# Editing a minibinder against a ricin B lectin domain protein

The target, a ricin B lectin domain-containing protein from Aspergillaceae: MANQTVVNPRNSYISTTLDPGTWYRLTNAYLGPSFSLDVGNDGVLKMSPSSNSSGQHWQLLPQFSSGTYKIRSMLLGAENVLDIHGNDKTKPHVAREGNYSGQMWTLDGWGDSTWRLFNPFSGDHLRLDTYADTHEPFMSDGDHSGQHWTLTPIRSMLAPTVVRTQDPKIYTTRGYCNLMIYH

The 63-residue starting binder: MSHLERFKELAKTEEGAEVLADILASMSPEEREELVKAMAEHGIKLEVDVDEEEFFRRMKEAQ

This is the structural model for those sequences.
Amino acid sequence: MANQTVVNPRNSYISTTLDPGTWYRLTNAYLGPSFSLDVGNDGVLKMSPSSNSSGQHWQLLPQFSSGTYKIRSMLLGAENVLDIHGNDKTKPHVAREGNYSGQMWTLDGWGDSTWRLFNPFSGDHLRLDTYADTHEPFMSDGDHSGQHWTLTPIRSMLAPTVVRTQDPKIYTTRGYCNLMIYH
Amino acid sequence: MSHLERFKELAKTEEGAEVLADILASMSPEEREELVKAMAEHGIKLEVDVDEEEFFRRMKEAQ
């Protein structure tokens, strides 16, 4: 019973795994925290002045068969994910979810507390970046400050969840999910 | 390490089960069914019931 004051087991978990129950703001070292990855109703990406717009809130859904994520916008909902245009490996956008390599994103550390983002369709040498003059997202080679991304958690204020356990099984219930686990 | 190995580790505790429930709630029905099948192949049976519209509604309200 001691140490139940661990503030948030979810936060401990985030230190080693990006949390799909948390929304993130994405900023890069080139444009700083004042500009965030944003998407409009048409699926077009841009770097916009940072705001509370749902187009600037992103969820990372881990894909269990790999180390990759599908990346979803709060604005466009569950059926649409970050993707690459099929006719141009350098053009990211948000499109309808499917079994496409351009939707399978790797987040890999640069070693400076920032992330590089890439996918198999563009290849691991092309990473998410921002044009200097237009601030538009694109995929580029090399190591540029626009390729150094920071994911900032948006605090979630979910209602407390009562967890019930039954040995030898684990049972949990949240207002939207009942889960029972048998080993 | 794949995410499947991480999910198997999550399944071992109450705290992990809460995170796993959120992961399952975030999935499409098709992805959820695939994960349930994969976990069963590894000796871990999941019985899960998700109201995904309620999950997204609550996540949006917390913003």

The site includes the target's strand residues W23, Q59, R72 and Y176 to Y182, and loops bearing P20, F64 and E97. Nothing here has been made or tested; structures and binding effects alike are computed. Every edit changes the binder, and each design is built on and compared with the best design so far.

## Design 1: L to M at position 10, D to F at position 22

These residues sit in helices 1 and 2 of a binder with no reliable pose. Does this variant gain or lose affinity?

Prediction: It gains greatly, and both edits carry forward. M10 grazes target P20, while F22 rests on target P20, G21, W23, M157 and L158. This greasy patch probably prefers a ring to a charge, though neither edit is isolated.

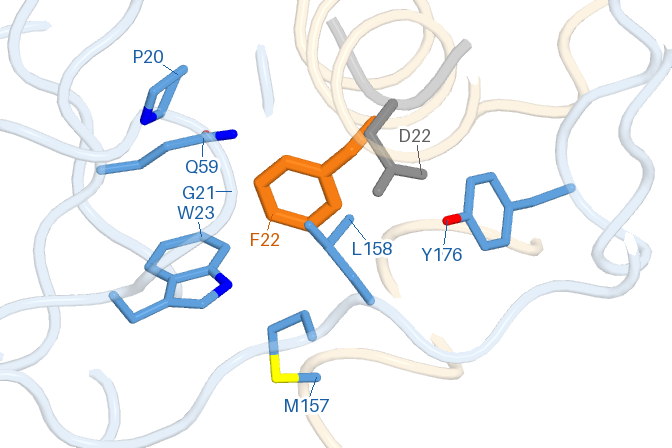
D to F at position 22 near target P20, W23 and M157, with old side chain gray, new orange and target residues blue. Throughout, dashed lines are the polar contacts of just the one model drawn; some don't hold up in repeat predictions, and the text doesn't count them.

## Design 2: S to I at position 2, H to G at position 3, D to M at position 49

Near the binder's start, S2 hydrogen-bonds to target F64's backbone, and H3 nestles against target P62 and Y69. Strand residue D49 pairs backbones with target N178. Do these edits make a better binder?

Prediction: No, a much worse one. M49 keeps its pairing, but I2 and G3 lose steady contact, probably loosening this end.

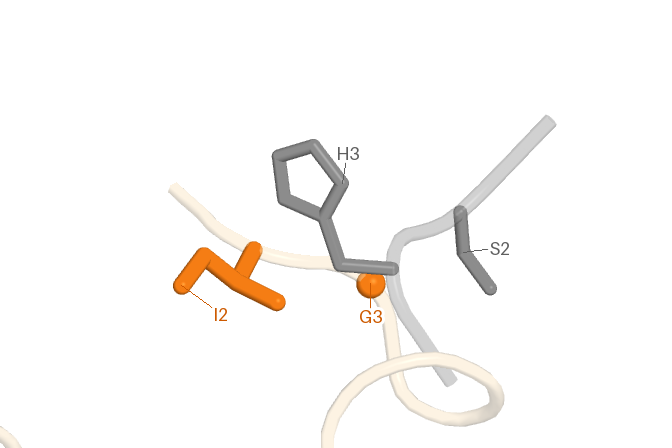
S to I at position 2 and H to G at position 3, old binder overlaid on the new pose, with no target residue close enough to draw.

## Design 3: R to W at position 6, S to K at position 28

R6 in helix 1 hydrogen-bonds to target L18 and Y69, and loop residue S28 to target E97. Is affinity likely to rise or fall?

Prediction: Likely to fall. W6 leans on target P20 and P62, and K28 forms a salt bridge with target E97. These apparently cannot repay the lost hydrogen bonds.

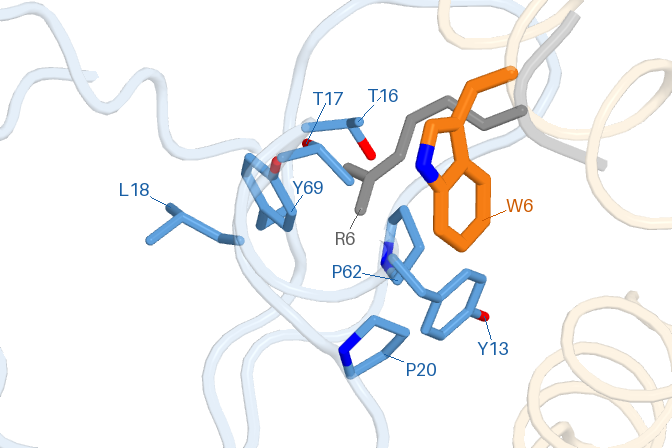
R to W at position 6, near target L18, P20, P62 and Y69.

## Design 4: F to Y at position 7, P to K at position 29

F7 in helix 1 lies against target P62 and F64; P29 in helix 3 has no lasting contact. Would you call the result stronger or weaker?

Prediction: Stronger, and both edits carry forward. Y7 keeps the packing and adds a hydrogen bond to target P62's backbone, plausibly through its hydroxyl. K29 stays off the target but could also contribute.

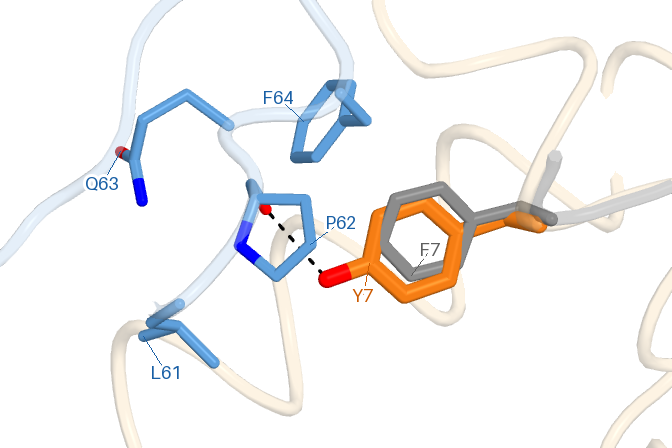
F to Y at position 7, beside target P62 and F64.

## Design 5: D to E at position 49, E to Q at position 61

D49 pairs with target N178, while E61 in helix 4 has no steady partner. Does this variant gain or lose affinity?

Prediction: Neither; it is about unchanged, and the edits are dropped. Q61 remains free and E49 keeps the pairing, which uses only backbone atoms.

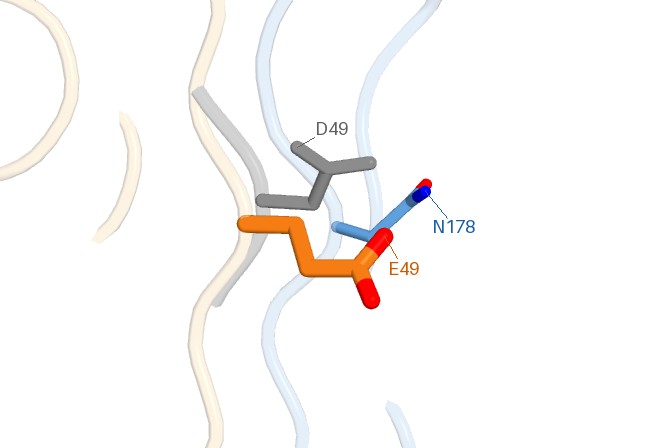
D to E at position 49, opposite target N178.

## Design 6: A to E at position 25, V to A at position 50, D to H at position 51

A25 in helix 2 touches target Y176. On the strand, V50 meets target C177 and D51 pairs with target Y176. Is this a better binder?

Prediction: No, a far worse one. E25 hydrogen-bonds to target T173, Y176 and C177, A50 shifts to target Y176, and H51 stays paired. Crowding in a charged glutamate may cost more than its bonds return.

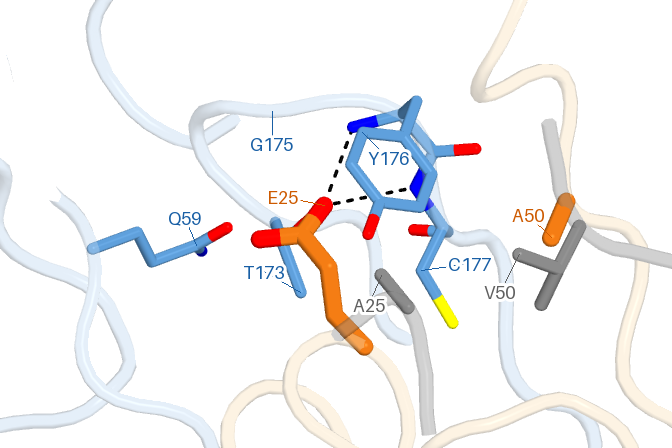
A to E at position 25 and V to A at position 50 near target Y176 and C177, old binder overlaid on the new pose.

## Design 7: E to D at position 31, L to F at position 35

In helix 3, E31 forms a salt bridge with target R72 but lies near the like-charged target E97. L35 touches target F64. Is a gain or a loss likely?

Prediction: A large loss. D31 bridges target K70 and R72, still near E97, and F35 stays on target F64. Binder S2 and E34 lose their hold on F64, perhaps displaced by the bulkier ring.

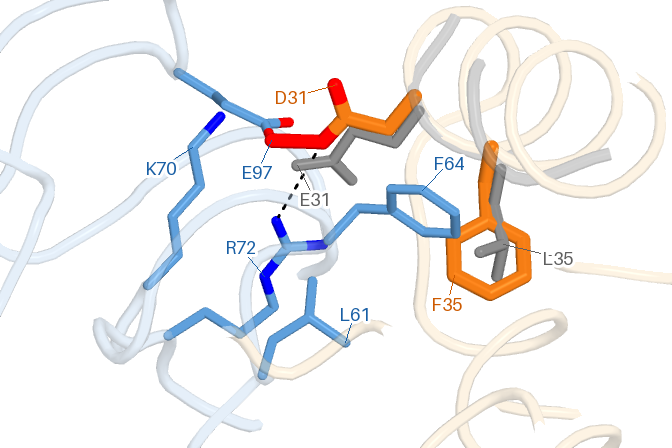
E to D at position 31 and L to F at position 35, near target F64, K70, R72 and E97.

## Design 8: E to L at position 31, D to E at position 49

E31 again starts bridged to target R72, and D49 paired with target N178. Is the result stronger or weaker?

Prediction: Weaker. L31 only brushes target Q63, K70, R72 and E97. Since E49 stays paired and appears tolerated in design 5, the likelier cost is removing R72's acidic partner without replacement.

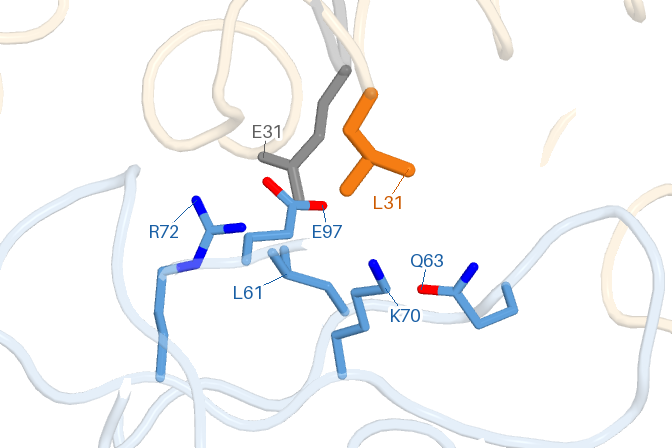
E to L at position 31, near target K70, R72 and E97.

## Design 9: S to K at position 26, Q to T at position 63

S26 in helix 2 hydrogen-bonds to target Q59 and, through its backbone, target R72. The binder's terminal Q63 touches target H57 and M74. Does affinity rise or fall?

Prediction: It falls sharply. Both new residues lose steady contact and the pose shifts. A long, positive lysine probably fits poorly beside target R72.

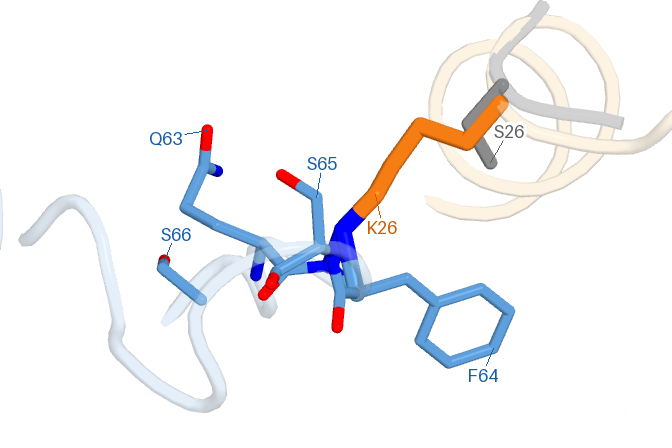
S to K at position 26 with target Q63 to S66, old binder overlaid on the new pose.

## Design 10: F to I at position 22, E to L at position 47

F22 covers target P20 to W23. Strand residue E47 pairs with target M180 and hydrogen-bonds to target Y182. Do these edits make a better binder?

Prediction: No, it is about the same, and neither is kept. I22 meets target G21, M157 and A159; L47 stays paired and rests on target M180 and Y182. Different hydrophobic packing seems to compensate.

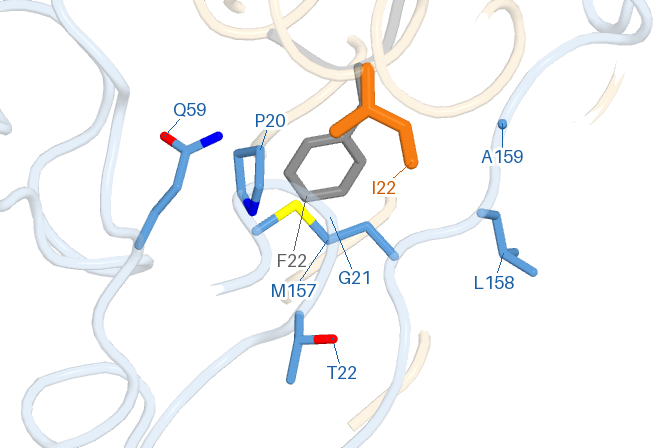
F to I at position 22, near target G21, M157 and A159.

## Design 11: E to M at position 9, S to T at position 26

E9 in helix 1 has no stable contact; S26 bonds to target Q59 and R72. Is affinity likely to rise or fall?

Prediction: Likely to fall. M9 stays free, while T26 keeps both bonds and presses on target W23 and Q59. Binder F55 loses target W23, suggesting that even one extra methyl crowds this spot.

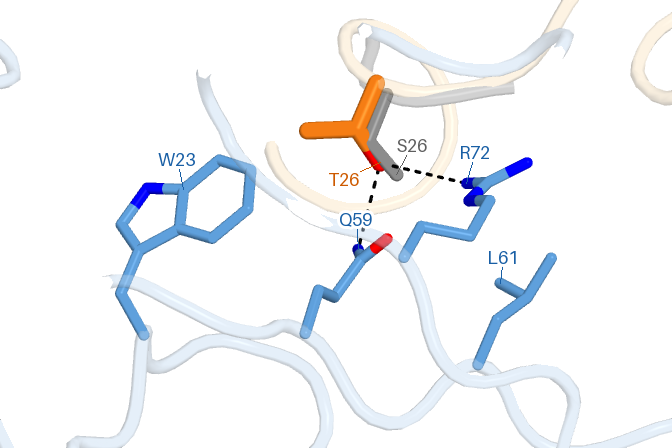
S to T at position 26, near target W23, Q59 and R72.

## Design 12: V to Y at position 19, F to G at position 22

In helix 2, V19 skims target P20 and G21, beside F22's patch. Would you call the result stronger or weaker?

Prediction: Much weaker. Y19 reaches target Y13, I14 and D19, but G22 holds nothing. Glycine probably leaves the patch bare and may destabilize the helix.

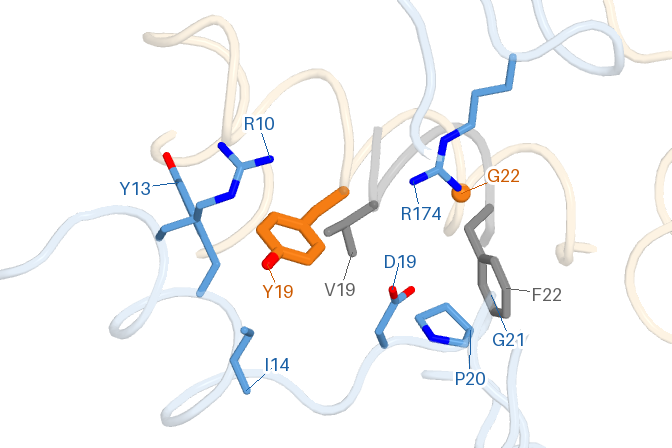
V to Y at position 19 and F to G at position 22, near target Y13, I14, P20 and G21.

## Design 13: E to K at position 47, D to N at position 49, F to Y at position 55

E47 and D49 pair with the target strand, E47 also bonding to target Y182. F55 in helix 4 touches target W23 and Y176. Does this variant gain or lose affinity?

Prediction: It loses. The pairing survives, but K47 lacks the Y182 hydrogen bond, and binder Y55 and F56 lose target W23. Either change might contribute.

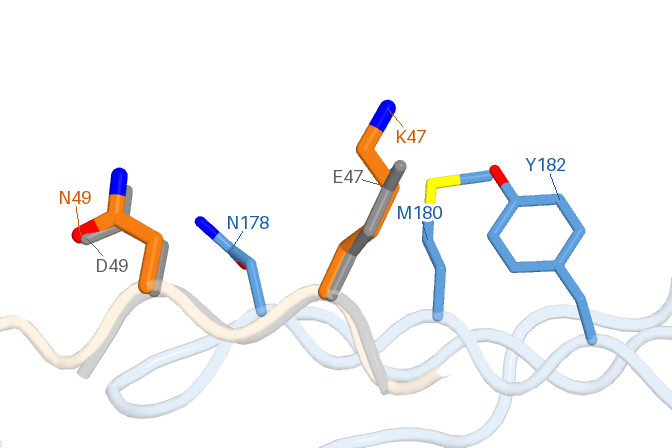
E to K at position 47 and D to N at position 49, opposite target N178, M180 and Y182.

## Design 14: L to P at position 46, R to W at position 58

Strand residue L46 lies on target L179 and I181. R58 in helix 4 hydrogen-bonds to target R174's backbone. Is this a better binder?

Prediction: No, a much worse one. W58 trades that bond for packing on target M157, R174 and Y176, and P46 makes only glancing contact. Proline, lacking a backbone NH, probably also distorts the strand.

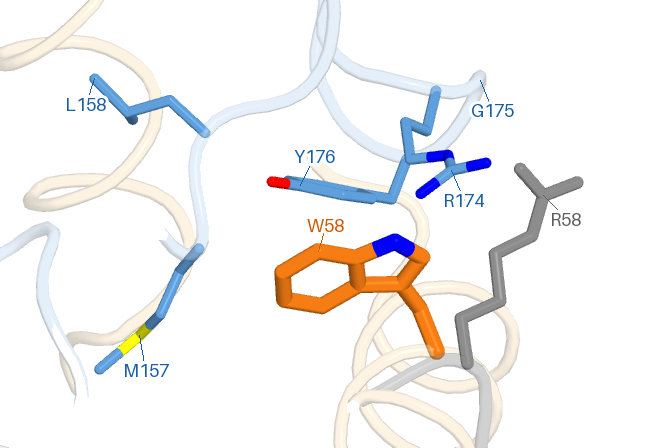
R to W at position 58, near target M157, R174 and Y176.

## Design 15: L to F at position 4, E to R at position 31, E to N at position 34

L4 in helix 1 and E34 in helix 3 both touch target F64, and E31 bridges target R72. Is a gain or a loss likely?

Prediction: A large loss, leaving no reliable pose to explain it. R31 might be repelled by target K70 and R72, or the packing around F64 disturbed.

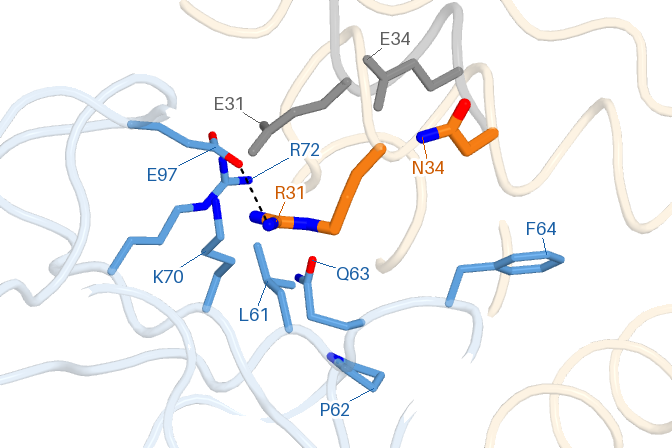
E to R at position 31 and E to N at position 34, near target F64, K70 and R72.

## Design 16: E to L at position 31, F to E at position 56, A to G at position 62

E31 bridges target R72. In helix 4, F56 touches target W23, M74, G77 and A78, while A62 has no steady partner. Is the result stronger or weaker?

Prediction: Stronger, and all three edits are kept. L31 rests on target K70, E56 bridges target R72, and G62's backbone hydrogen-bonds to target R155. Unlike in design 8, R72 gets a replacement partner, which may make removing the acid near target E97 worthwhile. No edit earns the credit alone.

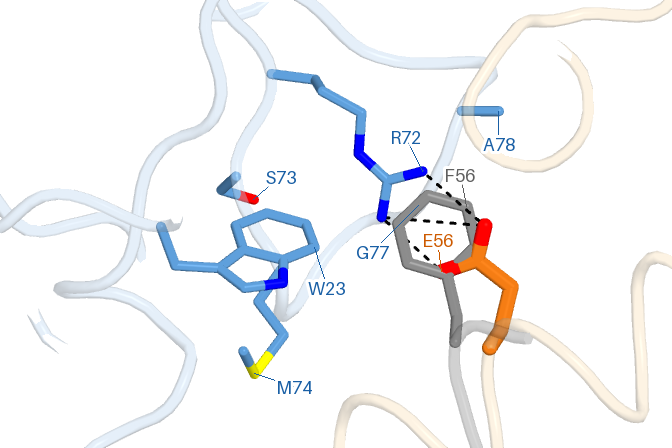
F to E at position 56, near target W23, R72 and M74.

## What this target wants

Design 16 is the overall best, predicted to bind far better than the start: MSHLERYKEMAKTEEGAEVLAFILASMSKELREELVKAMAEHGIKLEVDVDEEEFERRMKEGQ

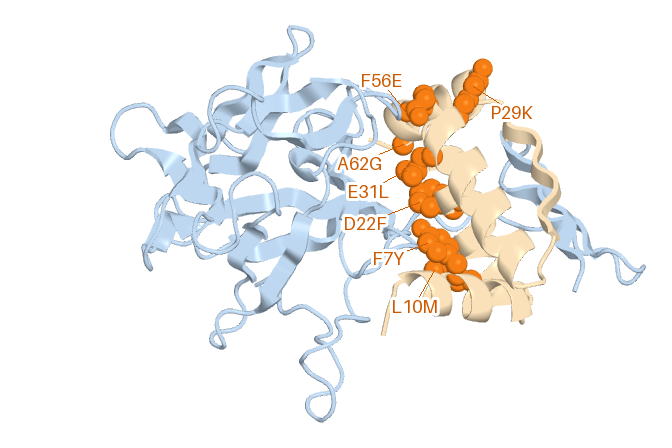
The final complex, target pale blue and binder pale orange, with side chains that differ from the start as orange spheres.

The predictions favor a binder strand, positions 45 to 51, paired along target Y176 to Y182, with hydrophobic L46 and V50; position 49 works through its backbone. Around target P62, F64 and Y69, they favor hydrogen-bonding H3, R6 and Y7, with leucines at 4 and 35. They also favor a sizeable hydrophobic residue at 22, a small serine at 26, and an acid facing target R72, best supplied from position 56 alongside L31 and G62.

Designs fare worse in the predictions with glycine at 3 or 22, proline at 46, extra bulk at 25, 26 or 35, tryptophan replacing arginine at 6 or 58, or a positive charge at 31. Each comes with other edits, so these cautions are inferences.